Client: The target is a phosphoribosyltransferase domain-containing protein from Candidatus Nomurabacteria.

Target sequence: MNDLNSIGQKVNQFVIEHQAELADFDLVIGVSRGGLIPAALIAAKLDKPLIAAYIDRQNKVYLDKPEWIKDKKVLLVDDICRTGLTLSLIKKLAEEASPSLLKTFTLFCLSKSSFKTDYTTIIETDIKLPWD

Starting nanobody sequence: QVKLEESGGGLVQAGRSLRLSCAASEHISSIGAMGWFRQAPGKERESVAVIAVSSDYTSYADSVKGRFTISRDNAKKTLYLQMNSLKPEDTAVYYCAADDVRRDLWTSWGQGTQVTVSS

All structures and binding effects here are computed, not measured.

The first candidate is R102->Y. In the binder's CDR3, R102 rests against target I55 and hydrogen-bonds to its backbone, while its own backbone bonds to target N59. Is this variant predicted to bind worse?

Consultant: Yes, worse. No reliable bound arrangement emerges, so there are no new contacts to read. Tyrosine may be unable to replace arginine's bond to I55. The starting design remains the parent sequence.

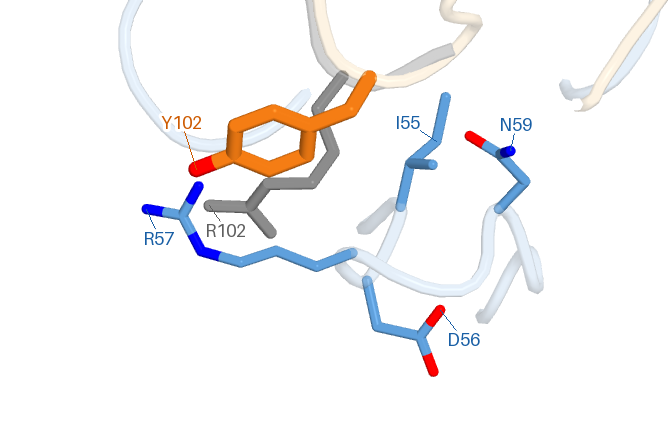
R102->Y, with the old side chain in gray, the new one in orange, and target I55, D56, R57 and N59 in blue. Throughout, dashed lines are the polar contacts of just the one model drawn; the text goes by what most predictions agree on, which may be fewer bonds.

Client: Binder Y57, in CDR2, lies against target S88, L89 and K92. Can you tell me whether Y57->R improves or worsens predicted binding?

Consultant: It worsens it, and the binder's placement becomes uncertain. The ring probably suits this helical surface better than a positive charge near target K92. Y57 stays.

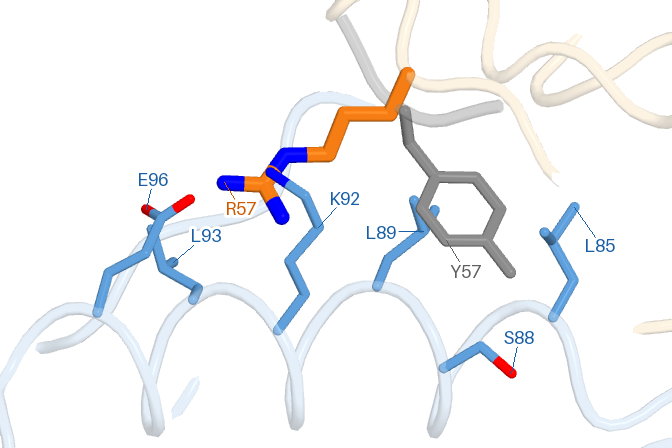
Y57->R, overlaid on the parent's pose beside target S88, L89 and K92.

Client: V101 in CDR3 touches target I55, N59, T86 and L89, and its backbone bonds to N59 and T86. Is modelled binding preserved, improved or reduced following V101->L?

Consultant: Greatly improved. Leucine keeps those backbone bonds and nestles against target N59, L85 and L89. Its longer reach toward the hydrophobic L85 may outweigh losses elsewhere: binder S54 leaves target K60, Y57 leaves target S88, and R102 loses its bond to target N59. This becomes the parent sequence.

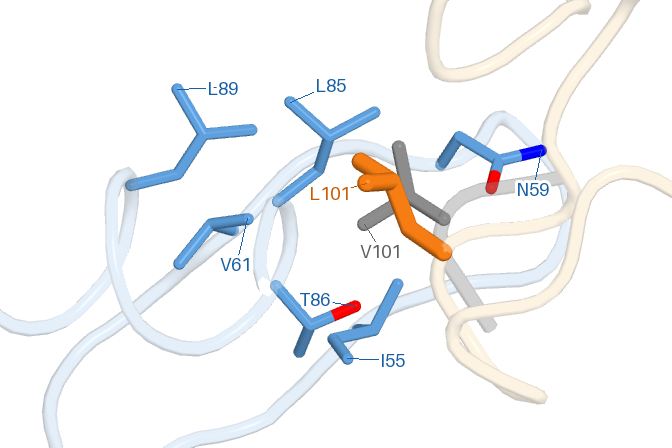
V101->L among target I55, N59, L85, T86 and L89.

Client: Binder R102 now just leans on target I55. Relative to the new parent sequence, is R102->Y expected to bind more tightly or more loosely?

Consultant: Far more loosely, with no dependable pose. Tyrosine loses in both backgrounds, which suggests that a rigid ring fits poorly where a flexible chain lies. R102 stays.

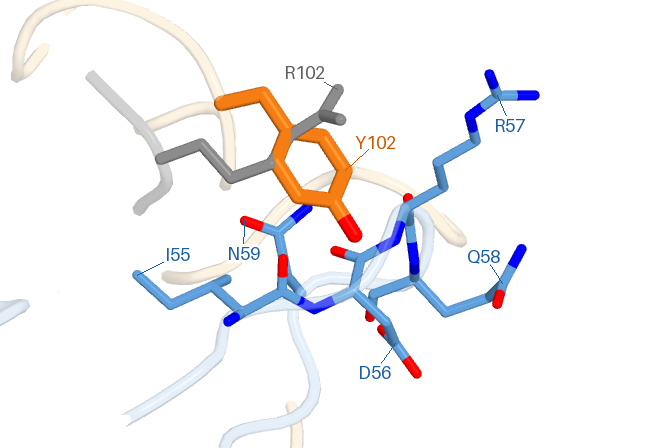
R102->Y, overlaid on the L101 parent's pose near target I55, R57 and N59.

Client: D104 in CDR3 sits against the target stretch from R82 to T86, hydrogen-bonding along its backbone and to the T83 side chain. Is D104->N predicted to bind worse?

Consultant: Yes, far worse, and the complex cannot be placed with confidence. Backbone NH groups where a loop enters a helix often cradle an anion, so a neutral amide is probably a poor substitute despite its similar size.

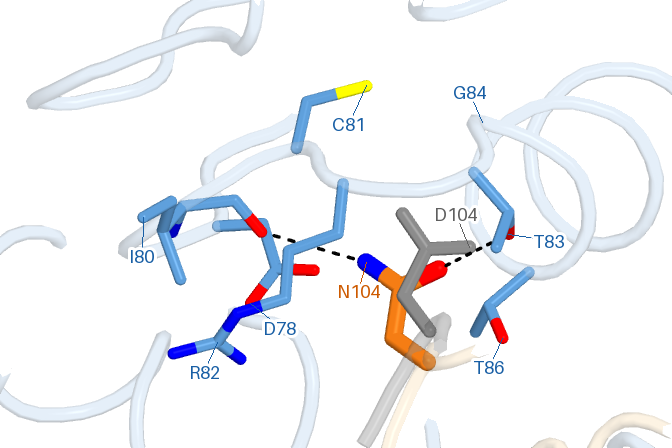
D104->N beside target D78, R82, T83, G84 and T86.

Client: Binder R103 bonds through its backbone to target R82. Does R103->F improve or worsen computed binding?

Consultant: It worsens it sharply, leaving no trustworthy pose. A backbone bond alone doesn't explain that, though phenylalanine might disturb the shape of CDR3.

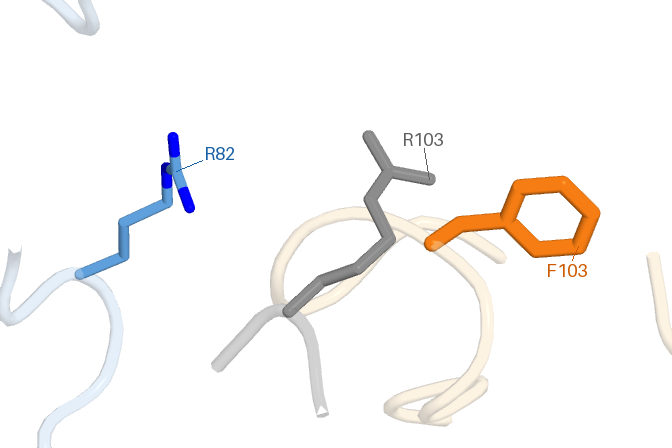
R103->F, overlaid on the parent's pose next to target R82.

Client: W106 in CDR3 covers target T83 and L85. Is predicted binding preserved, improved or reduced after W106->F?

Consultant: Reduced. Phenylalanine meets the same residues, but its smaller ring probably covers them less fully. The parent sequence keeps W106.

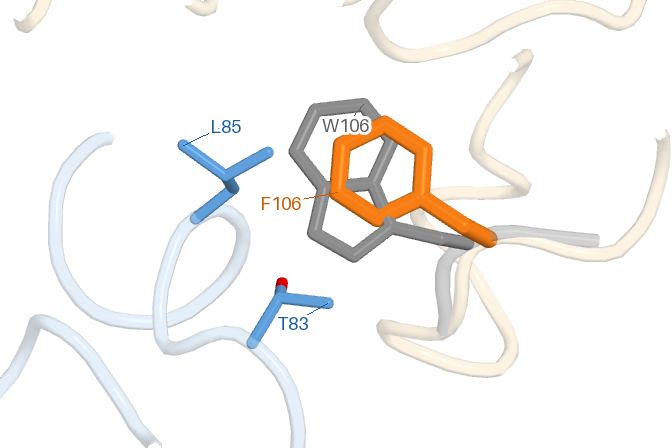
W106->F against target T83 and L85.

Client: S30 in CDR1 makes a backbone hydrogen bond to target N59. Relative to the parent sequence, is S30->T a tighter or a looser binder?

Consultant: Neither; predicted affinity is about the same. Threonine keeps the bond, as one might expect for a main-chain contact. The change is not carried forward.

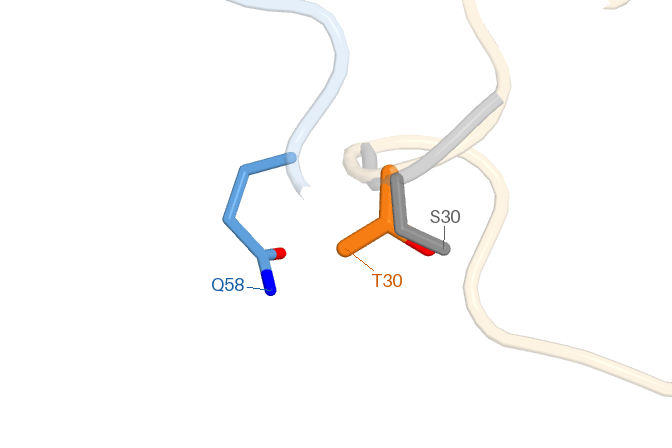
S30->T near target Q58.

Client: A52 in CDR2 touches target L89. Is the A52->V variant going to bind worse?

Consultant: No, about equally in the prediction. Valine still touches L89, and its extra bulk seems tolerated without adding anything. A52 stays.

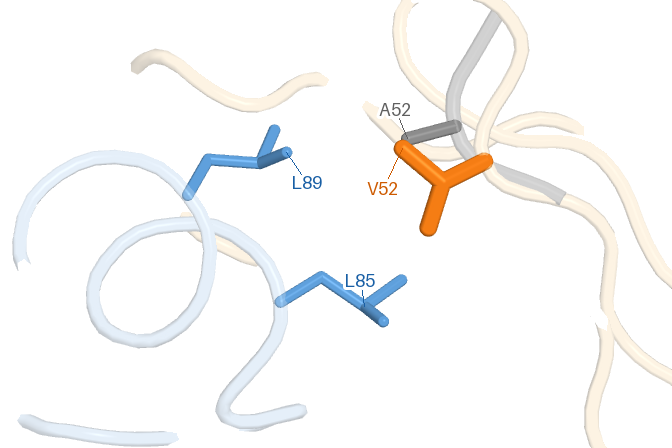
A52->V beside target L85 and L89.

Client: D104->G removes the binder side chain that bonds along target R82 to T86. Can you tell me whether it improves or worsens modelled binding?

Consultant: It worsens it greatly, and no convincing complex forms. Glycine offers that backbone no carboxylate, and it may also make CDR3 floppier.

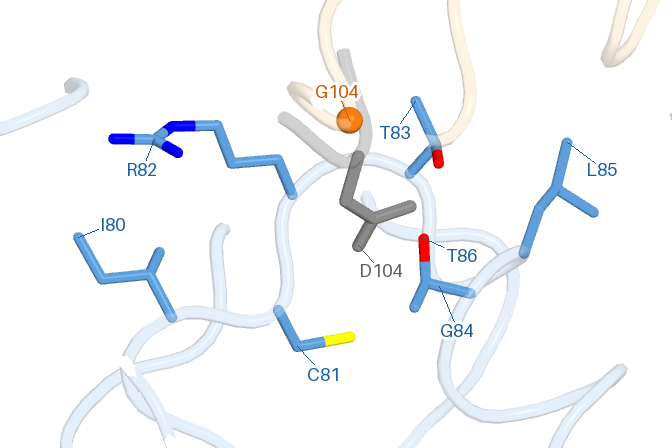
D104->G beside the target stretch from I80 to T86.

Client: G32 in CDR1 only grazes target N59. Is expected binding preserved, improved or reduced following G32->Q?

Consultant: Reduced. Glutamine bonds to the backbone of target Q58 and lies against N59 and K60, while binder Y57 regains target S88. However, binder S30 and L101 both lose their backbone bonds to N59, which may be worth more than the added contacts.

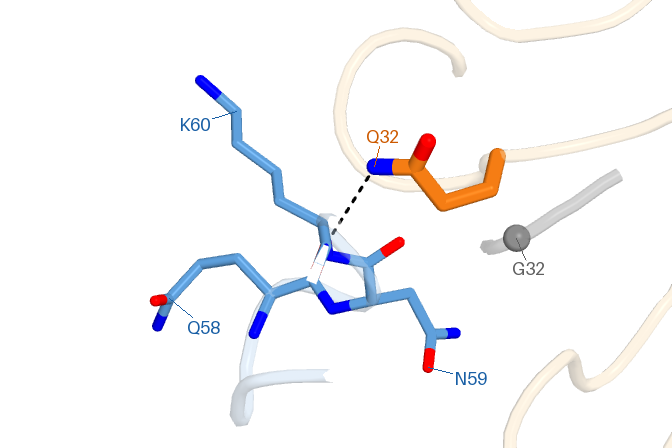
G32->Q beside target Q58, N59 and K60.

Client: D104->H puts a ring in place of the binder aspartate held by target R82 to T86. Is it tighter or looser than the parent sequence?

Consultant: Much looser, by prediction, with no settled placement. Histidine is bulkier and lacks the negative charge, and either difference could exclude it from this niche.

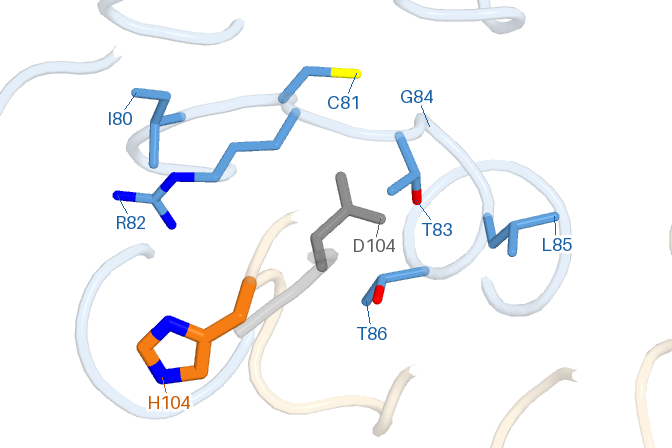
D104->H, overlaid on the parent's pose along target I80 to T86.

Client: Binder L101 contacts target N59, L85 and L89, with backbone bonds to N59 and T86. Is L101->I predicted to bind worse?

Consultant: Yes, worse. Isoleucine keeps the bonds but touches target I55, N59, T86 and L89, just as valine does. Both branch close to the backbone and miss L85, so leucine's advantage appears to lie in its shape.

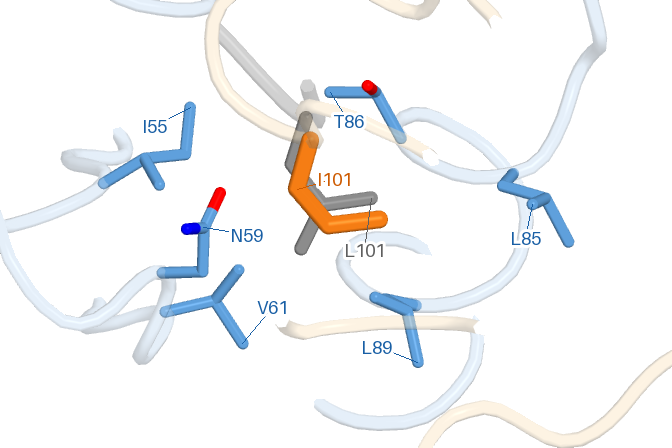
L101->I among target I55, N59, L85, T86 and L89.

Client: L105 in CDR3 rests on target R82. Does L105->E improve or worsen predicted binding?

Consultant: Neither; it looks neutral. Glutamate still rests on R82 but comes close to the similarly charged target D126, so attraction and repulsion may cancel. The parent sequence keeps L105.

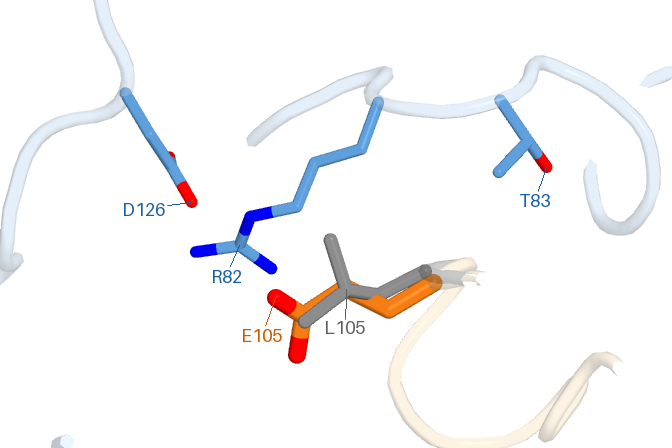
L105->E near target R82, T83 and D126.

Client: D99 in CDR3 hydrogen-bonds to target T83 and touches L85. Is computed binding preserved, improved or reduced following D99->N?

Consultant: Improved. Asparagine keeps both contacts, and binder A33 comes against target L85. A neutral amide is plausibly easier to bury beside that leucine than a charge. This candidate, V101->L + D99->N, becomes the parent sequence.

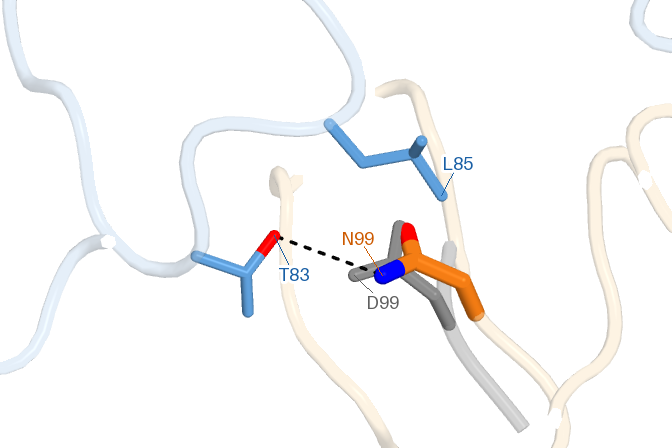
D99->N beside target T83 and L85.

Client: Binder D104 still bonds along target R82 to T86. Relative to this parent sequence, is D104->Q modelled as tighter or looser?

Consultant: Far looser. Glutamine bonds to target D78 and the backbone of I80 and R82, and touches R82 and T86, but the bonds from T83 through T86 disappear. A longer, neutral side chain apparently cannot reproduce aspartate's fit.

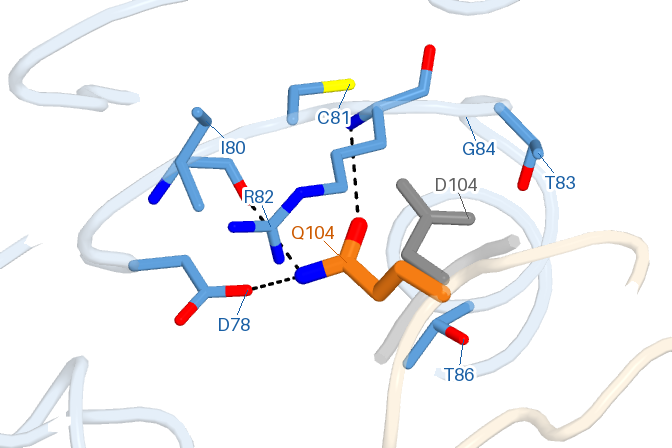
D104->Q among target D78, I80, R82, T83 and T86.

Client: A33 in CDR1 touches target L85. Is A33->V expected to bind worse?

Consultant: No, better. Valine lies against target N59 instead. The backbones of binder I31 and N99 gain bonds to N59, and binder L101 gains contact with target T86. The modest extra bulk may help both loops settle around N59. The change joins the parent sequence.

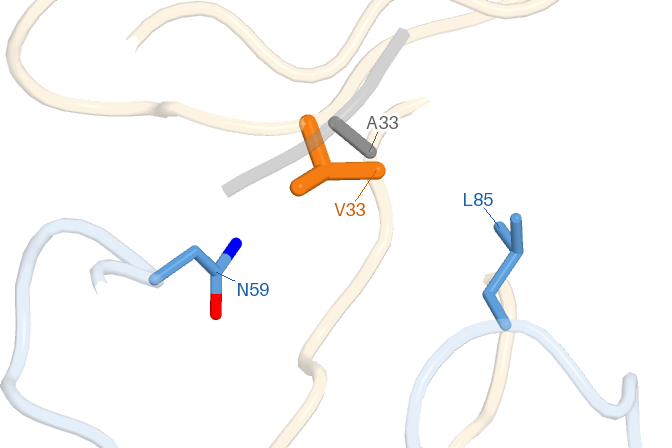
A33->V with target N59 and L85.

Client: With binder V33 against target N59, can you tell me whether V33->I improves or worsens predicted binding?

Consultant: It worsens it. Isoleucine touches both N59 and L85 on the target, so the contacts don't explain the loss, though crowding is possible. V33 stays.

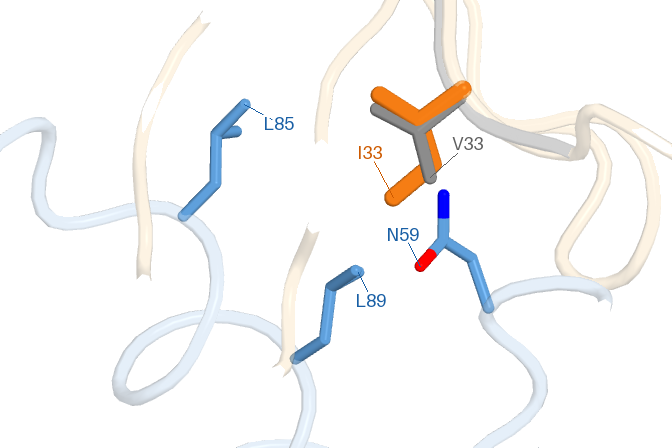
V33->I near target N59, L85 and L89.

Client: Which design comes out best overall?

Consultant: A33->V + D99->N + V101->L, which has a confidently modelled interface and is predicted to bind far better than the start.

Final sequence: QVKLEESGGGLVQAGRSLRLSCAASEHISSIGVMGWFRQAPGKERESVAVIAVSSDYTSYADSVKGRFTISRDNAKKTLYLQMNSLKPEDTAVYYCAANDLRRDLWTSWGQGTQVTVSS

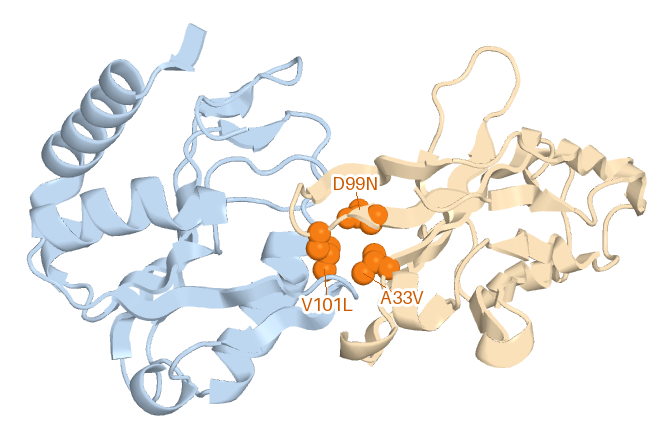
The final complex, with the target in pale blue, the binder in pale orange, and the changed side chains V33, N99 and L101 as orange spheres.

Client: What does this target want from a binder?

Consultant: The predictions favor an interface led by CDR3. Binder position 104 calls for aspartate, whose short, charged side chain bonds along the target backbone from R82 to T86. Position 101 does best with leucine, which in the final design sits among target I55, N59, L85, T86 and L89. Neutral asparagine is preferred at 99 and valine at 33, where they appear to support binder backbone bonds to target N59.

Around that core, the predictions favor keeping the binder's arginines at 102 and 103, tryptophan at 106 over target T83 and L85, and tyrosine at 57 against target L89. Binder positions 30, 52 and 105 tolerate the changes tried without benefiting.

They argue against replacing D104, putting aromatic rings at 102 or 103, using valine or isoleucine at 101, shrinking the ring at 106, or placing arginine at 57. Glutamine at 32 and isoleucine at 33 are also best avoided: each touches more of the target, yet is predicted to bind less well.